The target was a glyoxalase/bleomycin resistance protein/dioxygenase from Burkholderia.

Target sequence: MTETTPTMKLNHLSFPSADTLATARFFERYLGFTIAGSWDKSWILKRPGFDVVIDHVGDGVPAWPTNFHVGFELPSLDAVHALFARFKEEGVAMETDVFNNGRGSRFFCRAPGGVMFELNTRADAAPEYQGTFDD

Starting nanobody, numbered sequentially along the chain: QVKLQESGGGLVQPGGSLRLSCASSVPISRFNSLGWYRQAPGKQRELVAGIFQKEIILYADSVKGRFTISRDDAKNTVFLQMNSLTTEDTAVYYCNAFKKVGGDLLEYWGQGTQVTVSS

Predicted complex (target, then binder):
């Protein structure tokens, strides 16, 4: 029997936004979070086991590192295309079209306030990537 | 210490109205946010209506125009007026209060009150 790394859980992210209410509403409308509270123009959102804090950073616009993003997995290729079409129609800032370079179909977009998201599926991934993110 | 107690739930016919109350054991002016959430069987808890930063009022799309959140600071009570109820509004309704103290995020939940909309 050997000692292992302490058990830990990834339980939240905190990041800035140029428009914190709009970011919070985007998370609630599209990404499965519930708005839970607010203070000083900042917001906390919750889903089972994971929180997001949207920080107010004054009147400036946050500078994002070039490839900073958060990924969400959808259950099917049809779901990826349907959400892509919905986002385009509803005026979400799209960074890419839907593409698949072997890891499954995906697209990138930006929420109000500047944070970038990846929406992906493994449904059409090459066999060697099917187990990615499995326990 | 802080206690929230909901009341006013019950059985109502479609098209009917209910008014939920949430009594706080402390002044509600101490909280940054006050809200009503609901959870139907098999679903995640969702925001129904909230008063955030004392002045920003948000409603779920499914209840906008039918529900009104309000507060009475003198009575330490938050209300949810629910009109034009449908069977889709059947859920346990929870009162919530949120407070930031220094670096701590504190939330308080009531025990919930059942609302059942049935013909």
């Amino acid at each position: 029997m050997t000692e292992t790394t302490p058990t830990m859980k990834l339980n939240h992210l905190s990041f800035p936004s140029a428009d914190t209410l709009a970011t919070a509403r985007f998370f609630e409308r599209y990404l499965g979070f519930t708005i839970a509270g607010s203070w000083d123009k900042s917001w906390i959102l919750k889903r089972p086991g994971f929180d997001v804090v949207i920080d107010h950073v004054g009147d400036g616009v946050p500078a994002w590192p070039t490839n900073f993003h958060v990924g969400f997995e959808l259950p099917s290729l049809d779901a990826v295309h349907a959400l892509f079409a919905r986002f385009k129609e509803e005026g979400v800032a799209m960074e890419t079209d839907v593409f698949n370079n072997g890891r499954g179909s995906r697209f990138f977009c930006r929420a109000p306030g500047g944070v970038m998201f990846e929406l992906n599926t493994r449904a059409d991934a090459a066999p060697e990537y099917q187990g990615t993110f499995d326990d | 210490q802080v206690k929230l107690q909901e009341s006013g739930g019950g059985l109502v016919q479609p098209g009917g109205s209910l008014r939920l109350s949430c009594a706080s054991s402390v002044p509600i002016s101490r909280f940054n946010s006050l809200g009503w959430y609901r959870q139907a069987p098999g679903k995640q808890r969702e925001l129904v209506a909230g008063i955030f930063q004392k002045e920003i009022i948000l409603y779920a799309d499914s209840v906008k125009g039918r529900f009104t959140i309000s507060r009475d600071d003198a009575k330490n009570t938050v209300f949810l007026q629910m009109n034009s109820l449908t069977t889709e509004d059947t859920a346990v309704y929870y009162c919530n209060a949120f407070k930031k103290v220094g670096g701590d995020l504190l939330e308080y939940w009531g025990q919930g009150t059942q609302v059942t909309v049935s013909s």

All structures and binding outcomes here were predicted by computation, not measured.

## Design 1: Lys100Ile

With Lys100Ile, the template (initially the starting nanobody) remained the better predicted binder. Lys100, in CDR3, had rested against the target's Trp39, and the variant could not be placed reliably. Lysine can lay its long chain and positive charge over an aromatic ring, which the shorter, branched isoleucine may have failed to replace.

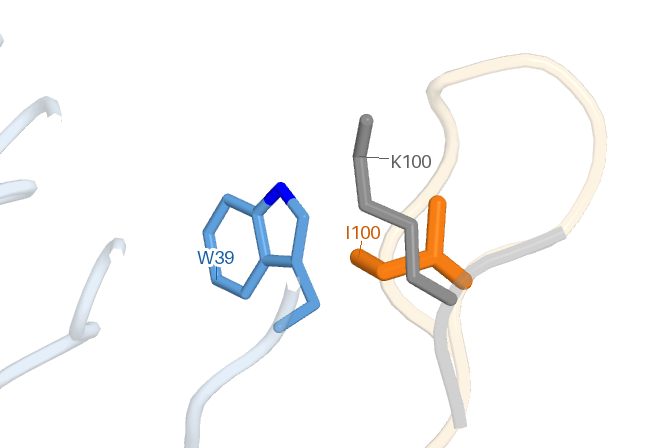
Lys100Ile beside target Trp39, with the old side chain gray, the new one orange and the target blue. Here and below, any dashes link polar atoms that lie close in one sampled model; only those that persist from model to model count as bonds in the text.

## Design 2: Asn96Ala

The binder was altered by Asn96Ala, and its predicted grip loosened. Asn96 in CDR3 had only grazed the target's Ala36. That marginal contact did not explain the loss, and the variant gave no dependable complex to inspect.

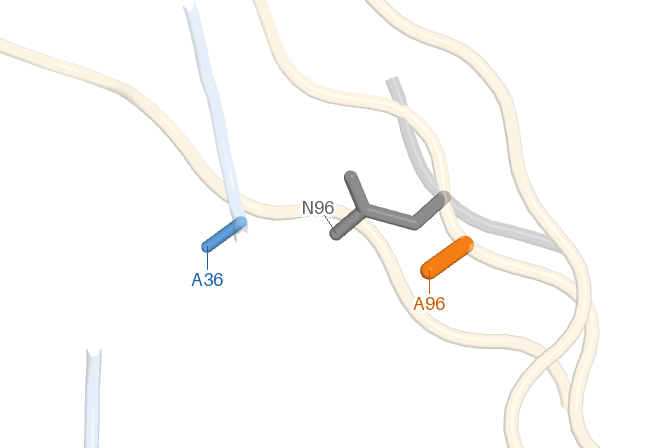
Asn96Ala beside target Ala36.

## Design 3: Phe52Trp + Phe98Tyr

The computed outcome of Phe52Trp + Phe98Tyr was a loss of binding. Both phenylalanines had lain on the target's strands: Phe52 in CDR2 on Ile35, Gly37, Ser38 and Trp43, and Phe98 in CDR3 on Gly37, Trp39 and Ile44. Glycine lets rings approach the backbone closely, so a larger ring or an added hydroxyl may not have fitted. The variant's placement was uncertain.

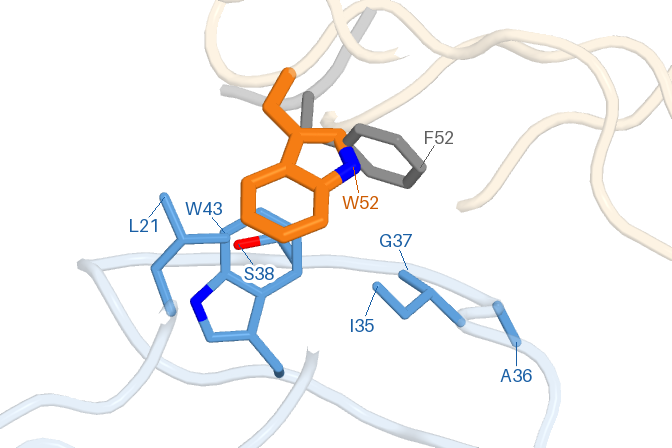
Phe52Trp with target Ile35, Gly37, Ser38 and Trp43.

## Design 4: Phe52Met + Leu58Pro

For Phe52Met + Leu58Pro, the prediction was reduced binding, with no clear binding mode. Leu58 in CDR2 had touched the target's helical Leu21 and, like Phe52, its Trp43. Methionine lacks a flat ring and proline can distort a strand, so either substitution could have disturbed this hydrophobic patch.

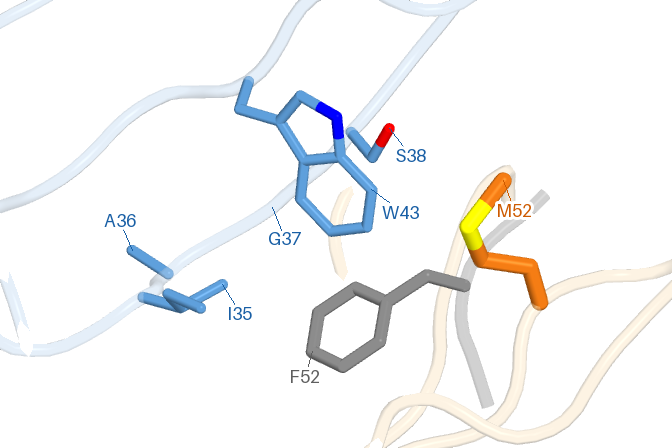
Phe52Met with target Ile35, Gly37, Ser38 and Trp43.

## Design 5: Ile56Tyr + Phe98Asn

The Ile56Tyr + Phe98Asn variant was expected to bind less tightly than the template, and its position on the target was unresolved. Ile56 in CDR2 had leaned on the target's Trp43. Tyrosine might have crowded that contact, or the small, polar asparagine might have left the surface beneath Phe98 poorly covered.

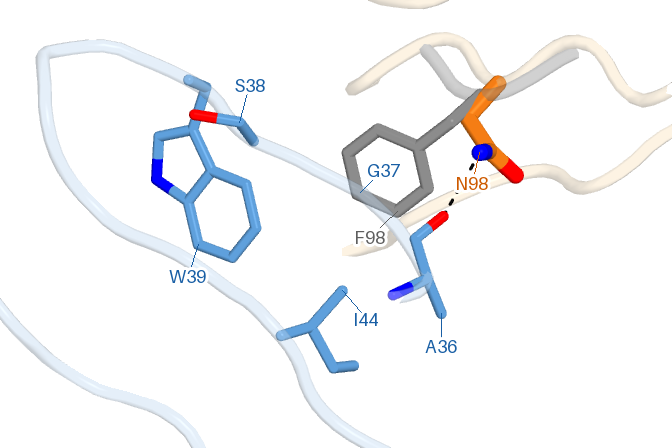
Phe98Asn with target Gly37, Trp39 and Ile44.

## Design 6: Asn32Ser + Leu58Ile

Predicted affinity after Asn32Ser + Leu58Ile was reduced, and no trustworthy complex emerged. Asn32 in CDR1 had only brushed the target's Ser38 and Trp39. Isoleucine branches nearer the backbone than leucine and may have fitted target Leu21 and Trp43 less well, although the two effects could not be separated.

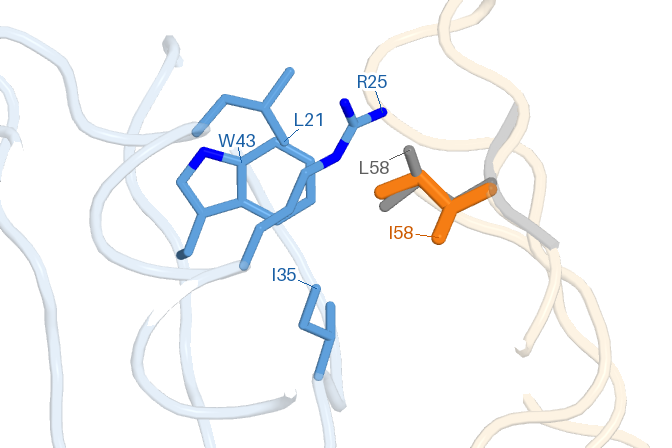
Leu58Ile with target Leu21, Arg25, Ile35 and Trp43.

## Design 7: Phe98Val

With Phe98Val, the template again remained the better predicted binder, and the variant had no reliable placement. Valine is hydrophobic but probably too short to span the target's Gly37, Trp39 and Ile44. This single substitution suggested that size and shape mattered here, beyond hydrophobicity.

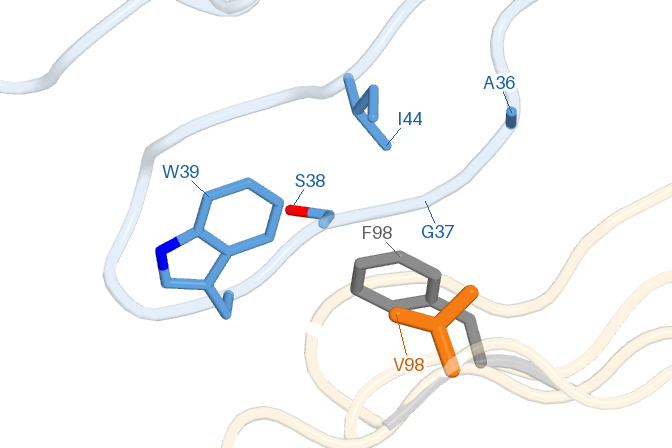
Phe98Val with target Gly37, Trp39 and Ile44.

## Design 8: Arg30Ser + Lys100Tyr

The binder was altered by Arg30Ser + Lys100Tyr, and its modelled grip tightened. Position 30 in CDR1 made no lasting contact before or after, while Tyr100 took over lysine's place against the target's Trp39. An aromatic ring may have suited the tryptophan better than lysine or isoleucine did, but a contribution from Ser30 could not be excluded. Both substitutions entered the template.

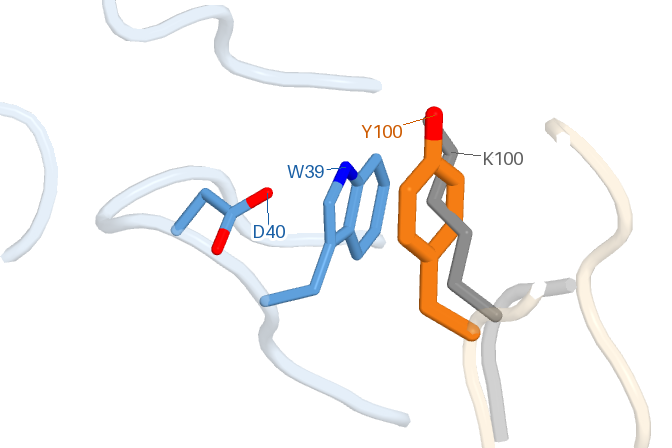
Lys100Tyr with target Trp39 and Asp40.

## Design 9: Leu58Met + Tyr100Glu

The predicted outcome of Leu58Met + Tyr100Glu was a large loss of binding, with no convincing complex. Glutamate replaced the ring on the target's Trp39 with a negative charge, possibly unwelcome near its Asp40. The flexible methionine may also have fitted target Leu21 and Trp43 less snugly.

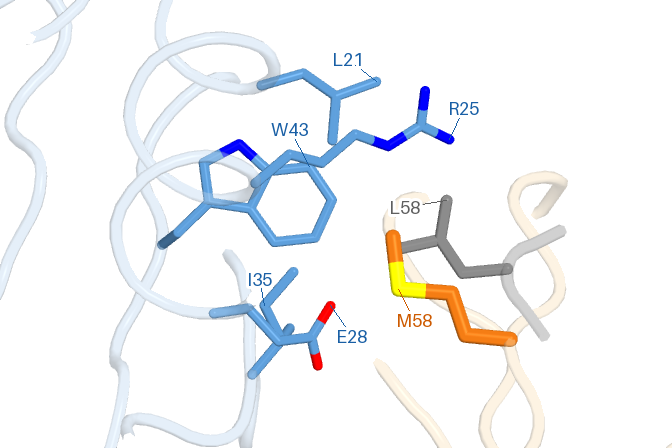
Leu58Met with target Leu21, Arg25 and Trp43.

## Design 10: Leu58Lys

For Leu58Lys, the prediction was sharply reduced binding. Leucine had sat against the target's Leu21 and Trp43, and burying a charge among such nonpolar side chains is costly. That was a plausible cause, though the variant could not be positioned well enough to check.

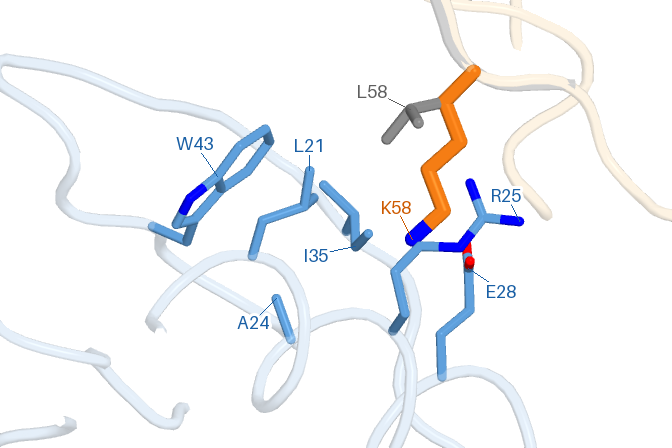
Leu58Lys with target Leu21, Arg25, Glu28 and Trp43.

## Design 11: Tyr59Lys

The Tyr59Lys variant was expected to bind far less tightly than the template, and its binding mode was unclear. Tyr59 in CDR2 had scarcely reached the target's Arg25, too little contact to explain the drop. Repulsion from that arginine or lost support within the nanobody were both possible.

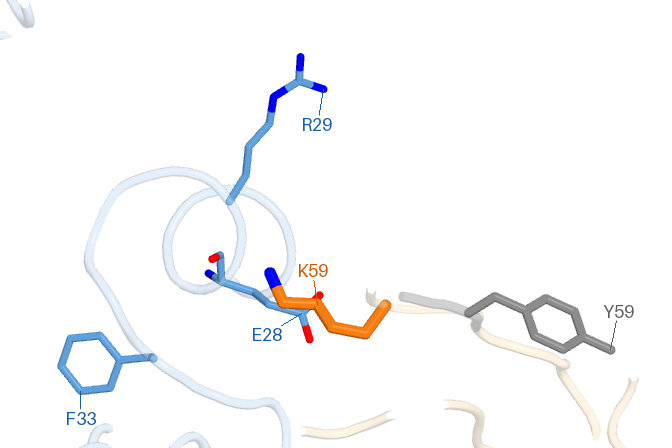
Tyr59Lys with target Glu28, Arg29 and Phe33.

## Design 12: Gln53Glu

Predicted affinity after Gln53Glu was improved. In the template, Gln53 in CDR2 had touched and hydrogen-bonded to the target's Ser38. Glu53 kept those interactions, lay against target Trp39 and added hydrogen bonds to the backbone of Trp39, Asp40 and Lys41. A carboxylate readily accepts bonds from backbone NH groups, which probably suited this spot where a strand turned into a loop. Glu53 joined the template.

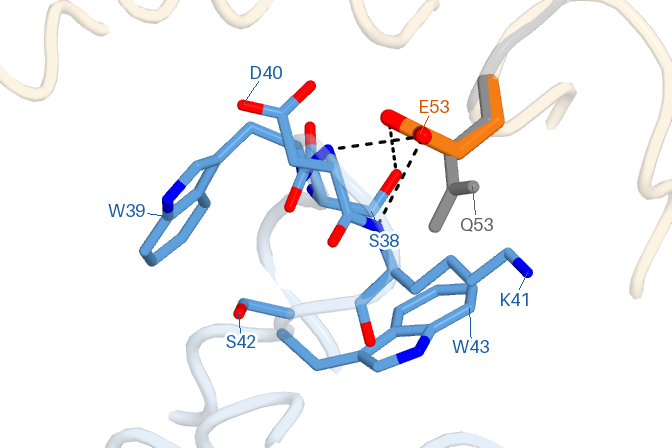
Gln53Glu with target Ser38, Trp39, Asp40 and Lys41.

## Design 13: Phe52Leu + Tyr100Leu

With Phe52Leu + Tyr100Leu, the template remained by far the better predicted binder. The variant, which found no dependable placement, lacked both the ring over the target's Gly37 and Trp43 and a ring against its Trp39. Leucine's hydrophobicity apparently could not replace a flat aromatic face at one or both sites.

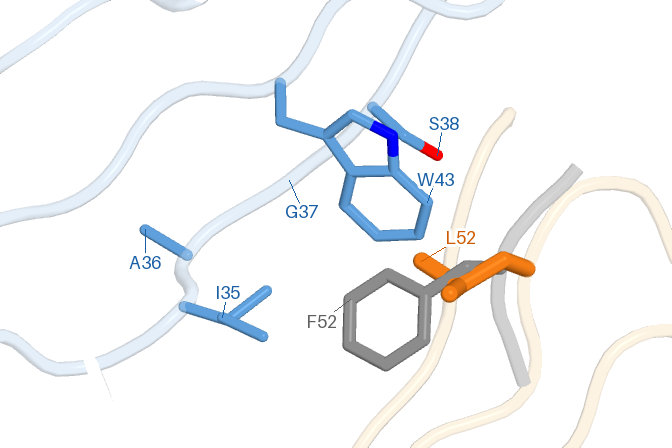
Phe52Leu with target Ile35, Gly37, Ser38 and Trp43.

## Design 14: Asn32Glu + Glu53Asn

The binder was altered by Asn32Glu + Glu53Asn, and its computed grip loosened greatly. Glu32 settled against the target's Trp39, and the binder's Tyr37 gained a hydrogen bond to the backbone of target Ala36. However, the shorter, neutral Asn53 kept only the bond to the backbone of target Asp40. The losses at position 53 probably outweighed the new contacts, though Glu32 may have carried its own cost.

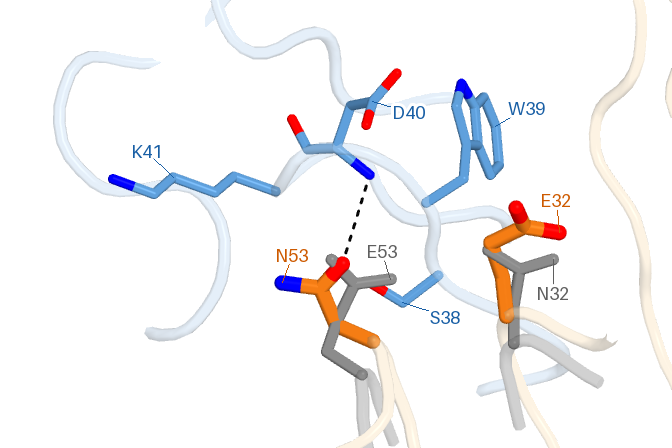
Asn32Glu + Glu53Asn with target Ser38, Trp39, Asp40 and Lys41.

## Design 15: Glu53Gln + Leu105Phe

The predicted outcome of Glu53Gln + Leu105Phe was essentially no change in binding. Gln53 retained only its contacts with the target's Ser38. In CDR3, Phe105 reached target Ile44 and Val53 as well as Trp39, which leucine had already touched. The binder's Lys64 also no longer sat near the like-charged target Arg25. Since glutamate had earlier outperformed glutamine, the broader packing of Phe105 may have offset the reversal. Neither substitution was kept.

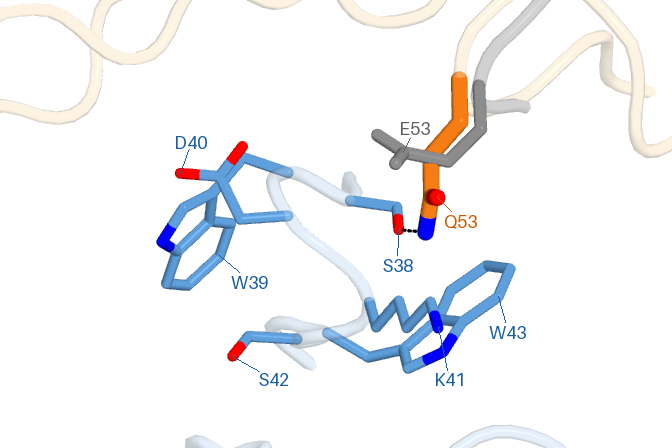
Glu53Gln with target Ser38, Trp39, Asp40 and Lys41.

## Design 16: Glu107Phe

For Glu107Phe, the prediction was enhanced binding. Glu107 in CDR3 had formed a salt bridge with the target's Lys46, whereas Phe107 nestled against its Ala36, Ile44 and Lys46. Exposed salt bridges often contribute little because water competes for both charges, so covering nonpolar strand surface was probably worth more. Phe107 was carried into the template.

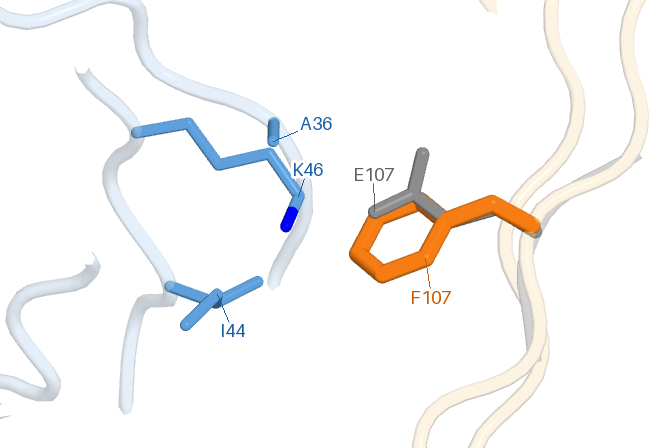
Glu107Phe with target Ala36, Ile44 and Lys46.

## Design 17: Asn32Ile + Phe52Ala

The Asn32Ile + Phe52Ala variant was expected to bind much less tightly than the template and could not be reliably positioned. Alanine's methyl group probably left a gap over the target's Ile35, Gly37, Ser38 and Trp43. Replacing the peripheral Asn32 may have contributed too.

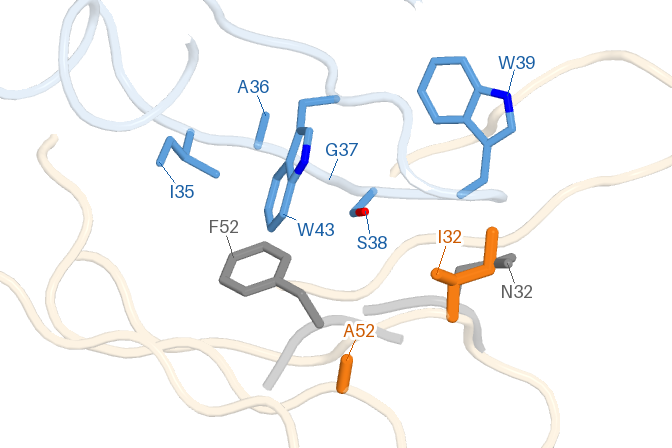
Asn32Ile + Phe52Ala with target Ile35, Gly37, Ser38, Trp39 and Trp43.

## The resulting binder

The best design carried Arg30Ser + Gln53Glu + Lys100Tyr + Glu107Phe. It was predicted to bind far better than the starting nanobody, with moderate confidence in the modelled interface.

Final sequence: QVKLQESGGGLVQPGGSLRLSCASSVPISSFNSLGWYRQAPGKQRELVAGIFEKEIILYADSVKGRFTISRDDAKNTVFLQMNSLTTEDTAVYYCNAFKYVGGDLLFYWGQGTQVTVSS

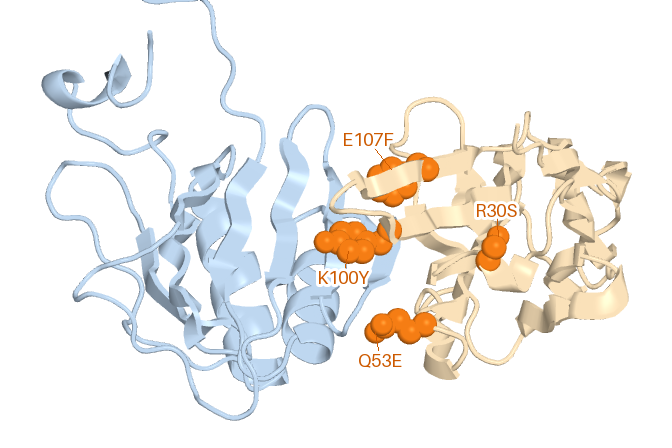
The final complex, with the target pale blue, the binder pale orange and the substituted side chains as orange spheres.

The predictions favored a binder that covered the target's strands with aromatic rings: Phe52 and Phe98 around target Gly37, Phe107 over Ala36, Ile44 and Lys46, and probably Tyr100 against Trp39. Hydrophobic binder residues flanked them, with Ile56 and Leu58 on target Trp43 and Leu105 on Trp39 and Ile44. Phenylalanine also appeared acceptable at position 105.

At position 53 the predictions favored glutamate, which in the final model bonded to target Ser38 and the backbone of Asp40 and Lys41, despite the like charge of Asp40. Other binder contacts were never varied: hydrogen bonds from Ser33, Tyr37 and Arg45, Gln44 against target Pro48, and a salt bridge from Asp61 to target Arg29.

The predictions disfavored lysine at binder positions 58 and 59, alanine at 96, valine at 98 and isoleucine at 100. Every design that replaced Phe52 also lost predicted affinity, though always alongside a second substitution. Overall, they favored keeping broad rings on the target's nonpolar surface, keeping charge off that surface, and offering a carboxylate to the backbone of the adjoining loop.